Contacts between a helical minibinder and a Corynebacterium Ltp-like domain

The target was a putative host cell surface-exposed lipoprotein from Corynebacterium, containing an Ltp-like HTH region, and this sequence may be a single domain of it: MSQARLYRQLTSDVGEGFTEEAAQYAIENVNADWNANALVKARNYQERQAMSVDRIYRQLTSEHSEGFTPEQAQYAIDNL

The starting design was a minibinder of 73 residues: SSLLRRLRRNRKLRRLVRRLRRARKSGGNGKSEAASLLQSAIELREESRNNPSQTEDIAAFIAMVAAFLKEEQ

This is the structural model for those sequences.
């Protein structure tokens, strides 16, 4: 899960969704390893769906899919 | 919520998720319970440090507890 997707999950309207201020605080303080998260996704795409590196990069960076930053996606590609 | 439902499927997190839901409903002592949950989740993340998929889920739970604490002030 990318930072962008986690933020969206925290703020989603499920009756008692968190405020944007609380979600931003949580993101800033979770100390998540976003590079490691991107690498897990990249390896799954490669191993389970036989995706090419170029296709994996697009899946990782798409806001409609994983939503990782270019830097995080490049880290994942470099460590497959 | 969709995030809470996904995290409840993680066996290591299921009881912690239930505790967080209860703390959010109780009001008056939710802050102290959330602080305890945060510590339990941090310890669980350390125990799971060699499993990136598990640490991903636990980090998402930590973020949820931190958001709750922020709203409780």
């Amino acid at each position: 899960m990318s930072q962008a997707r986690l933020y969206r999950q925290l703020t989603s309207d499920v009756g008692e969704g968190f405020t944007e201020e609380a979600a931003q605080y949580a993101i800033e303080n979770v100390n998540a390893d976003w590079n490691a998260n991107a690498l897990v996704k990249a390896r799954n795409y490669q191993e389970r769906q036989a995706m090419s590196v170029d296709r994996i990069y697009r899946q990782l960076t798409s806001e409609h899919s994983e939503g990782f930053t270019p830097e995080q996606a490049q880290y994942a590609i470099d460590n497959l | 919520s969709s995030l809470l439902r996904r995290l409840r499927r993680n066996r290591k997190l299921r009881r912690l998720v239930r505790r967080l839901r209860r703390a959010r409903k109780s009001g008056g002592n939710g802050k102290s319970e959330a602080a305890s949950l945060l510590q339990s989740a941090i310890e669980l993340r350390e125990e799971s440090r060699n499993n990136p998929s598990q640490t991903e889920d636990i980090a998402a739970f930590i973020a949820m507890v931190a958001a709750f604490l922020k709203e409780e002030q």

The site combined nonpolar side chains on the target's helices, including A22, Y25, A26 and V30, with a loop bearing E16, F18 and T19. The binder's fourth helix lay across this surface, while its other helices contributed L3, R24 and R45. All structures were models, and all binding outcomes were predicted from them rather than measured. Each trial edited the best binder so far, the incumbent.

Trial 1 made the edit E71->R near the end of the fourth helix. The glutamate had packed against target F18 and A22 and hydrogen-bonded to T19, including its backbone. Predicted affinity decreased sharply, and no reliable pose emerged. A carboxylate accepts hydrogen bonds whereas arginine donates them, so the pairing with T19 was probably lost.

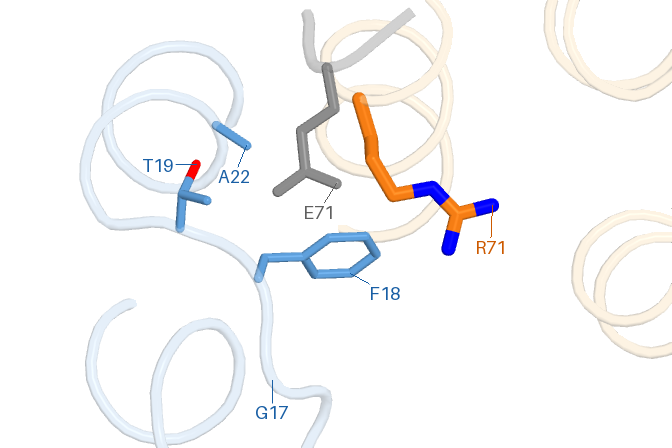
E71->R beside target F18, T19 and A22, with the old side chain gray, the new one orange and target residues blue. Dashes in these pictures mark polar contacts in a single prediction; the description keeps to bonds found in a majority of the models.

Trial 2 combined S2->L, R45->K and A67->S. Binder S2 had grazed target Q9, R45 had hydrogen-bonded to the backbone of V30, and A67 had rested on F18 and A22. The variant ranked far worse, with its placement uncertain. Lysine's shorter reach or serine's hydroxyl in a nonpolar spot could have been responsible.

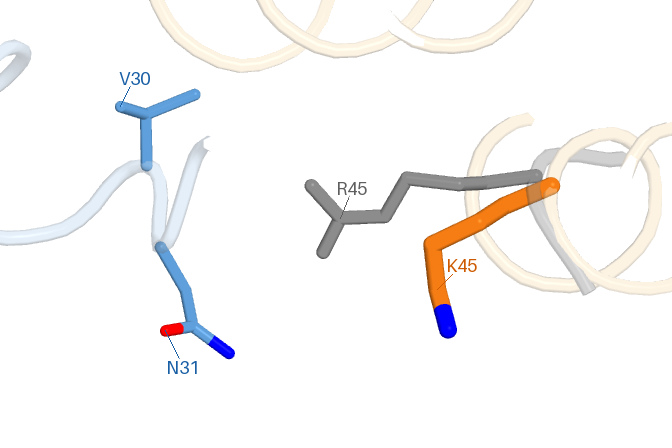
R45->K near target V30 and N31, with the variant laid onto the incumbent's pose.

Trial 3 introduced A59->W, A67->I and F68->V in the fourth helix. Binder A59 had lightly touched target V30 and A32, A67 had met F18 and A22, and F68 had also leaned on F18. The design came out far behind in the prediction and could not be docked confidently. Crowding at either alanine position, or thinner cover for F18, offered possible explanations.

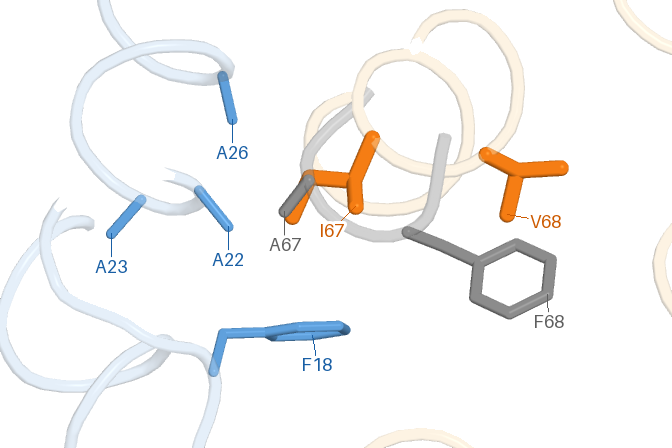
A67->I and F68->V near target F18, A22, A23 and A26.

Trial 4 made S2->Q, L3->Y and E71->N. Binder S2 and L3 had adjoined target Q9, and E71 had engaged F18, T19 and A22. The combination was expected to reduce affinity greatly and gave no trustworthy complex. Asparagine, shorter and uncharged, may have failed to hold T19, although the first-helix edits could also have contributed.

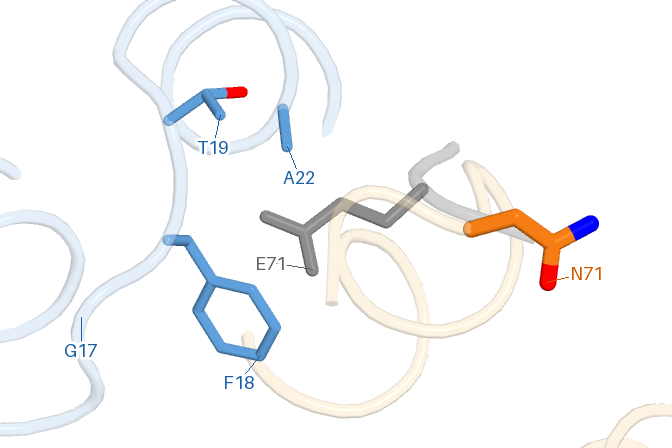
E71->N beside target G17, F18, T19 and A22.

Trial 5 brought together R24->P, A67->H and K70->R. Binder R24 had bonded to the backbone of target E16 and touched F18, A67 had faced F18 and A22, and K70 had lain along E21, A22 and Y25, forming a salt bridge with E21. The variant was far inferior by the score, without a credible pose. Proline could have disrupted the second helix, and histidine may have crowded F18.

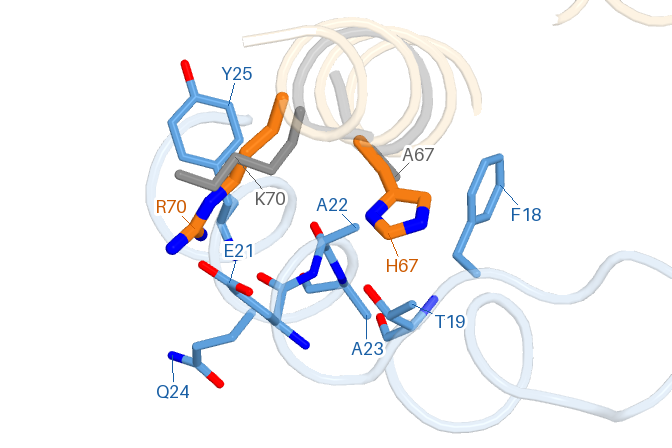
A67->H and K70->R near target F18, E21, A22 and Y25, with the variant superimposed on the incumbent's pose.

Trial 6 made K70->I alone, replacing the lysine that met target E21, A22 and Y25. It ranked much worse. Isoleucine retained A22 and Y25 but lost E21, and binder A66 left Y25. Elsewhere, binder L3 gained a backbone hydrogen bond to target E16, and M64 reached L10. Isoleucine's branching close to the backbone may have suited this helix poorly, though the contacts did not separate shape from lost charge.

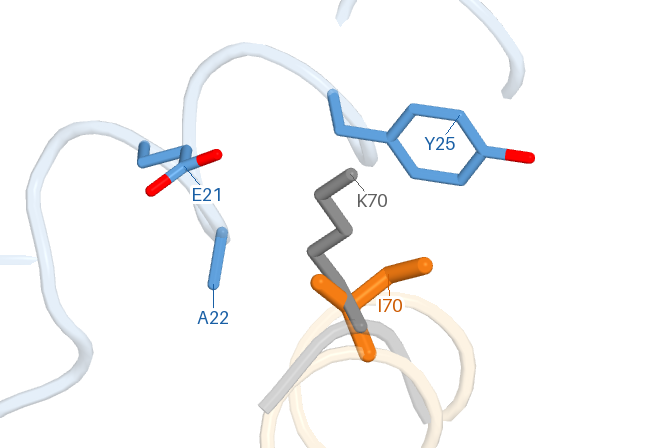
K70->I opposite target E21, A22 and Y25.

Trial 7 tested L3->I in the first helix, where leucine had packed against target Q9. Predicted affinity fell steeply. The isoleucine made no lasting contact with the target. Because the two residues are isomers, side-chain shape was the likely cause.

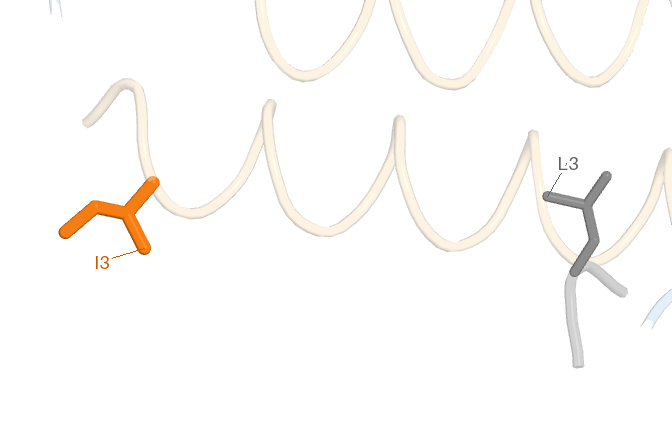
L3->I with the old binder laid onto the new pose, and no target residue close enough to be drawn.

Trial 8 changed three consecutive residues through A66->F, A67->Y and F68->L. Binder A66 had contacted target Y25 and A26, A67 had contacted F18 and A22, and F68 had met F18. The prediction put this variant far behind and left its pose unresolved. Adjacent aromatic rings may have been too bulky for a helix lying so close to the target.

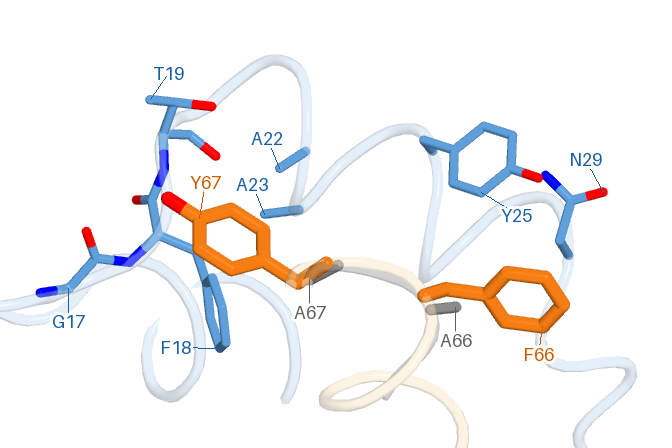
A67->Y and A66->F near target F18, A22, Y25 and N29, with the variant placed in the incumbent's pose.

Trial 9 made S53->E early in the fourth helix, where serine had no persistent target contact. The variant ranked better and became the incumbent. Glutamate packed against target V40, probably through the methylene groups that serine was too short to supply.

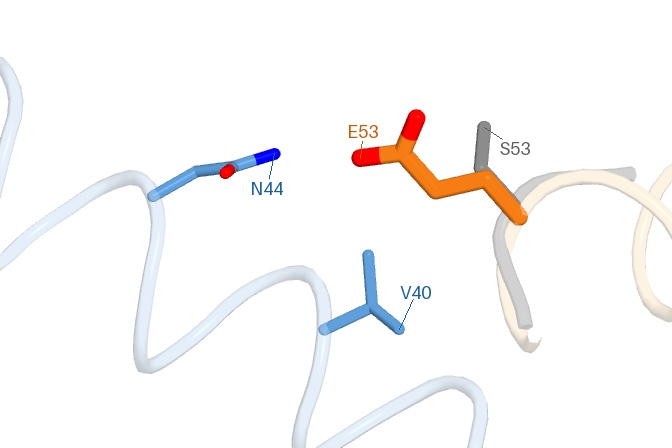
S53->E near target V40 and N44.

Trial 10 combined L4->V, S40->R and K70->A. In the incumbent, binder L4 had made a backbone hydrogen bond to target E16, S40 had formed no regular contact, and K70 had touched E21, A22 and Y25. Predicted affinity increased, and all three edits were carried forward. Binder V4 only brushed E16, R40 remained unengaged, and A70 kept A22 and Y25. Binder L3 gained a backbone hydrogen bond to target Q9, R6 met M1, and P52 met V40. A small, helix-favoring alanine may have fitted where isoleucine had not, but no edit could be credited alone. The lysine was evidently dispensable in this setting.

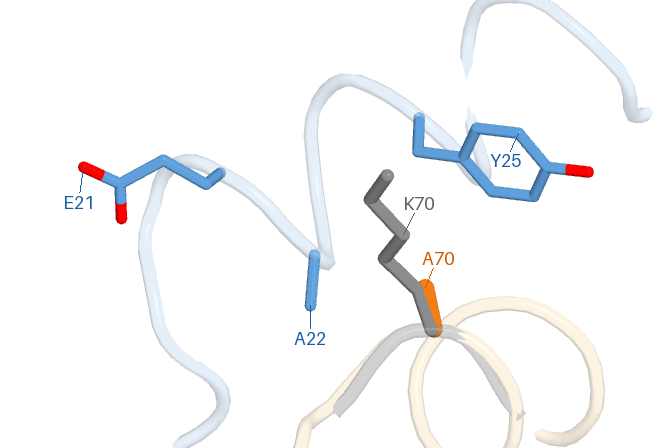
K70->A opposite target E21, A22 and Y25.

Trial 11 introduced M64->Q, A67->Y and E71->Q. Binder M64 had packed against target L10 and E16, while A67 and E71 had shared F18 and A22, with E71 also bonding to the T19 backbone. The design was markedly inferior by the score and had no dependable pose. Polarity beside L10, bulk beside F18 and loss of the carboxylate were all plausible causes.

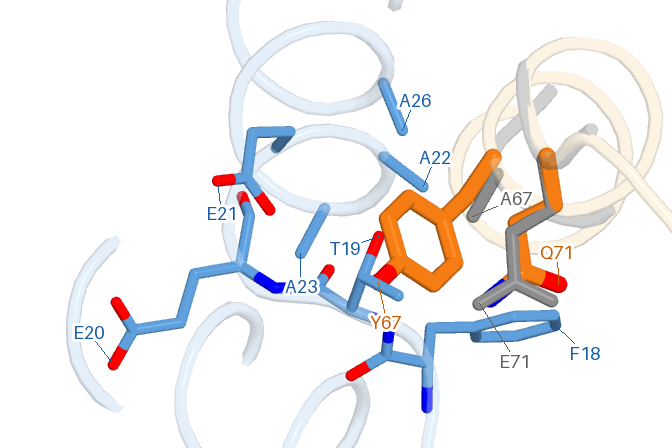
A67->Y and E71->Q near target F18, T19 and A22, with the variant overlaid on the incumbent's pose.

Trial 12 made L3->K, R45->H and E71->D. Binder L3 had packed on and bonded to target Q9, R45 had bonded to the V30 backbone, and E71 had held F18, T19 and A22. These edits were expected to reduce affinity substantially, and the complex was poorly defined. Aspartate preserved the charge but may have lacked the reach, as may histidine.

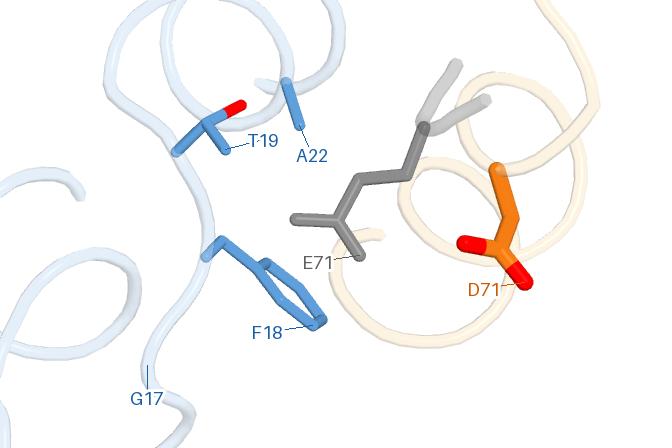
E71->D beside target F18, T19 and A22.

Trial 13 joined R24->Y, P52->Y and E56->N. Binder R24 had formed a salt bridge and a backbone hydrogen bond with target E16 and touched F18. Binder P52 had rested on V40, and E56 had bonded to the M1 backbone and packed against N37. The variant came out far behind in the prediction, with no convincing placement. Losing either polar anchor, or the proline early in the helix, might have accounted for this.

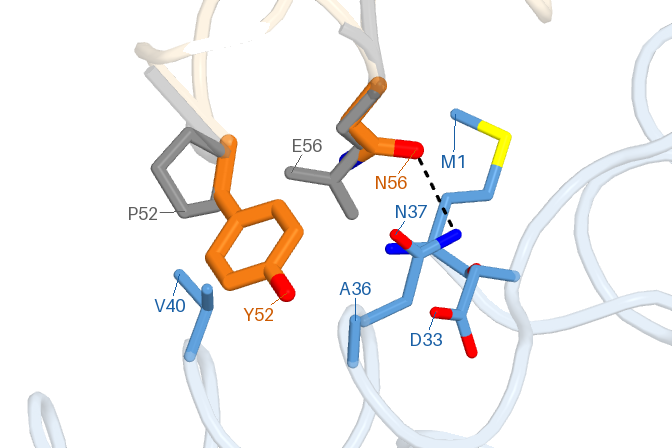
E56->N and P52->Y near target M1, N37 and V40.

Trial 14 tested A60->D, at a fourth-helix alanine that only skimmed target L6. Predicted affinity was essentially unchanged, and the incumbent stayed. Aspartate packed against L6, while binder R6 lost target M1. The added contact may have been offset by placing a charge beside leucine.

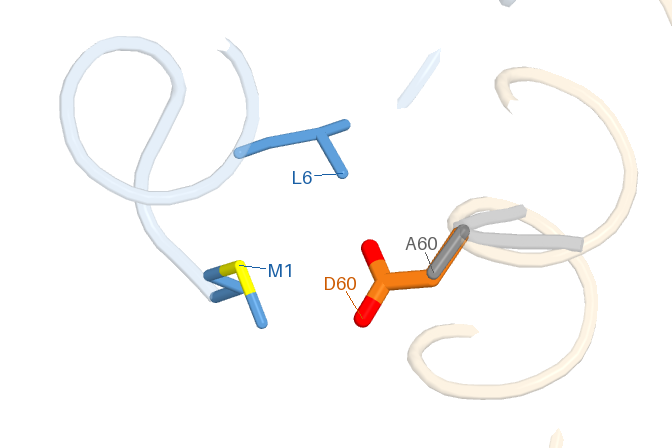
A60->D near target M1 and L6.

Trial 15 made E53->A, shortening the side chain that lay on target V40. The design ranked far worse. Alanine had no stable contact, binder P52 also lost V40, and M64 lost target L10. Together with the serine comparison, this suggested that glutamate helped seat the whole helix.

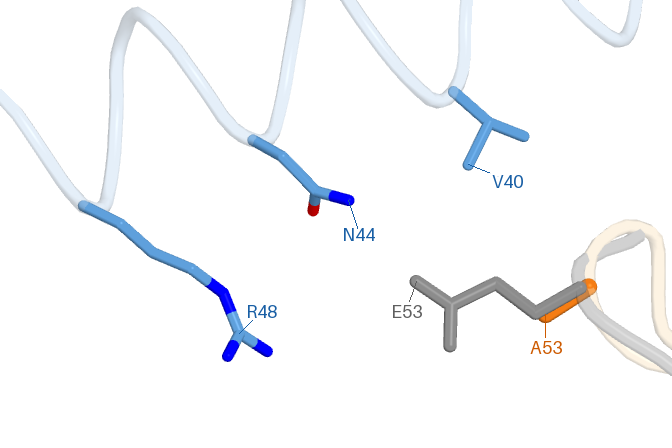
E53->A near target V40, N44 and R48.

Trial 16 combined S2->A, S32->A and A66->L. Binder S2 had hydrogen-bonded to target Q9, S32 had no enduring contact, and A66 had touched A26. The variant was superior by the score and became the incumbent. Binder A2 merely grazed Q9 and binder A32 remained unengaged, but L66 spread across target Y25, A26, N29 and V30. Binder A63 gained target L6, while M64 lost L10. Leucine's broader nonpolar contact was a likely contributor, although it was not tested alone.

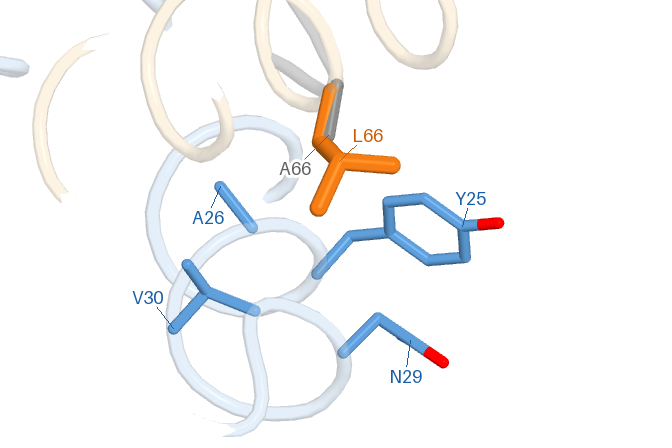
A66->L against target Y25, A26, N29 and V30.

That design was the best overall, ranking far better than the start with a confidently predicted interface. It carried S2->A, L4->V, S32->A, S40->R, S53->E, A66->L and K70->A: SALVRRLRRNRKLRRLVRRLRRARKSGGNGKAEAASLLQRAIELREESRNNPEQTEDIAAFIAMVLAFLAEEQ

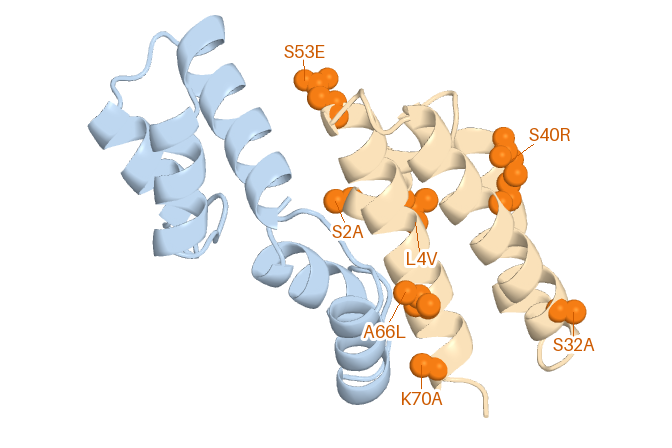
The final complex, with the target pale blue, the binder pale orange and side chains that differ from the start as orange spheres.

For this target, the predictions favor a closely fitted helix with glutamate at binder position 53, against target V40, and at 71, beside target F18 and T19. They also favor leucine at binder position 3, against target Q9. Single edits supported those choices. Evidence from combined edits points to leucine at 66 on the target's Y25 to V30 patch, alanine at 67 and 70 against target A22, and phenylalanine at 68 against target F18. Binder R24, R45 and E56 supply modelled hydrogen bonds to the backbones of target E16, V30 and M1 and appear worth keeping. The predictions argue against arginine at 71, isoleucine at 3 or 70, and serine or alanine at 53. Less conclusively, they discourage any other replacement tried at 67 or 71.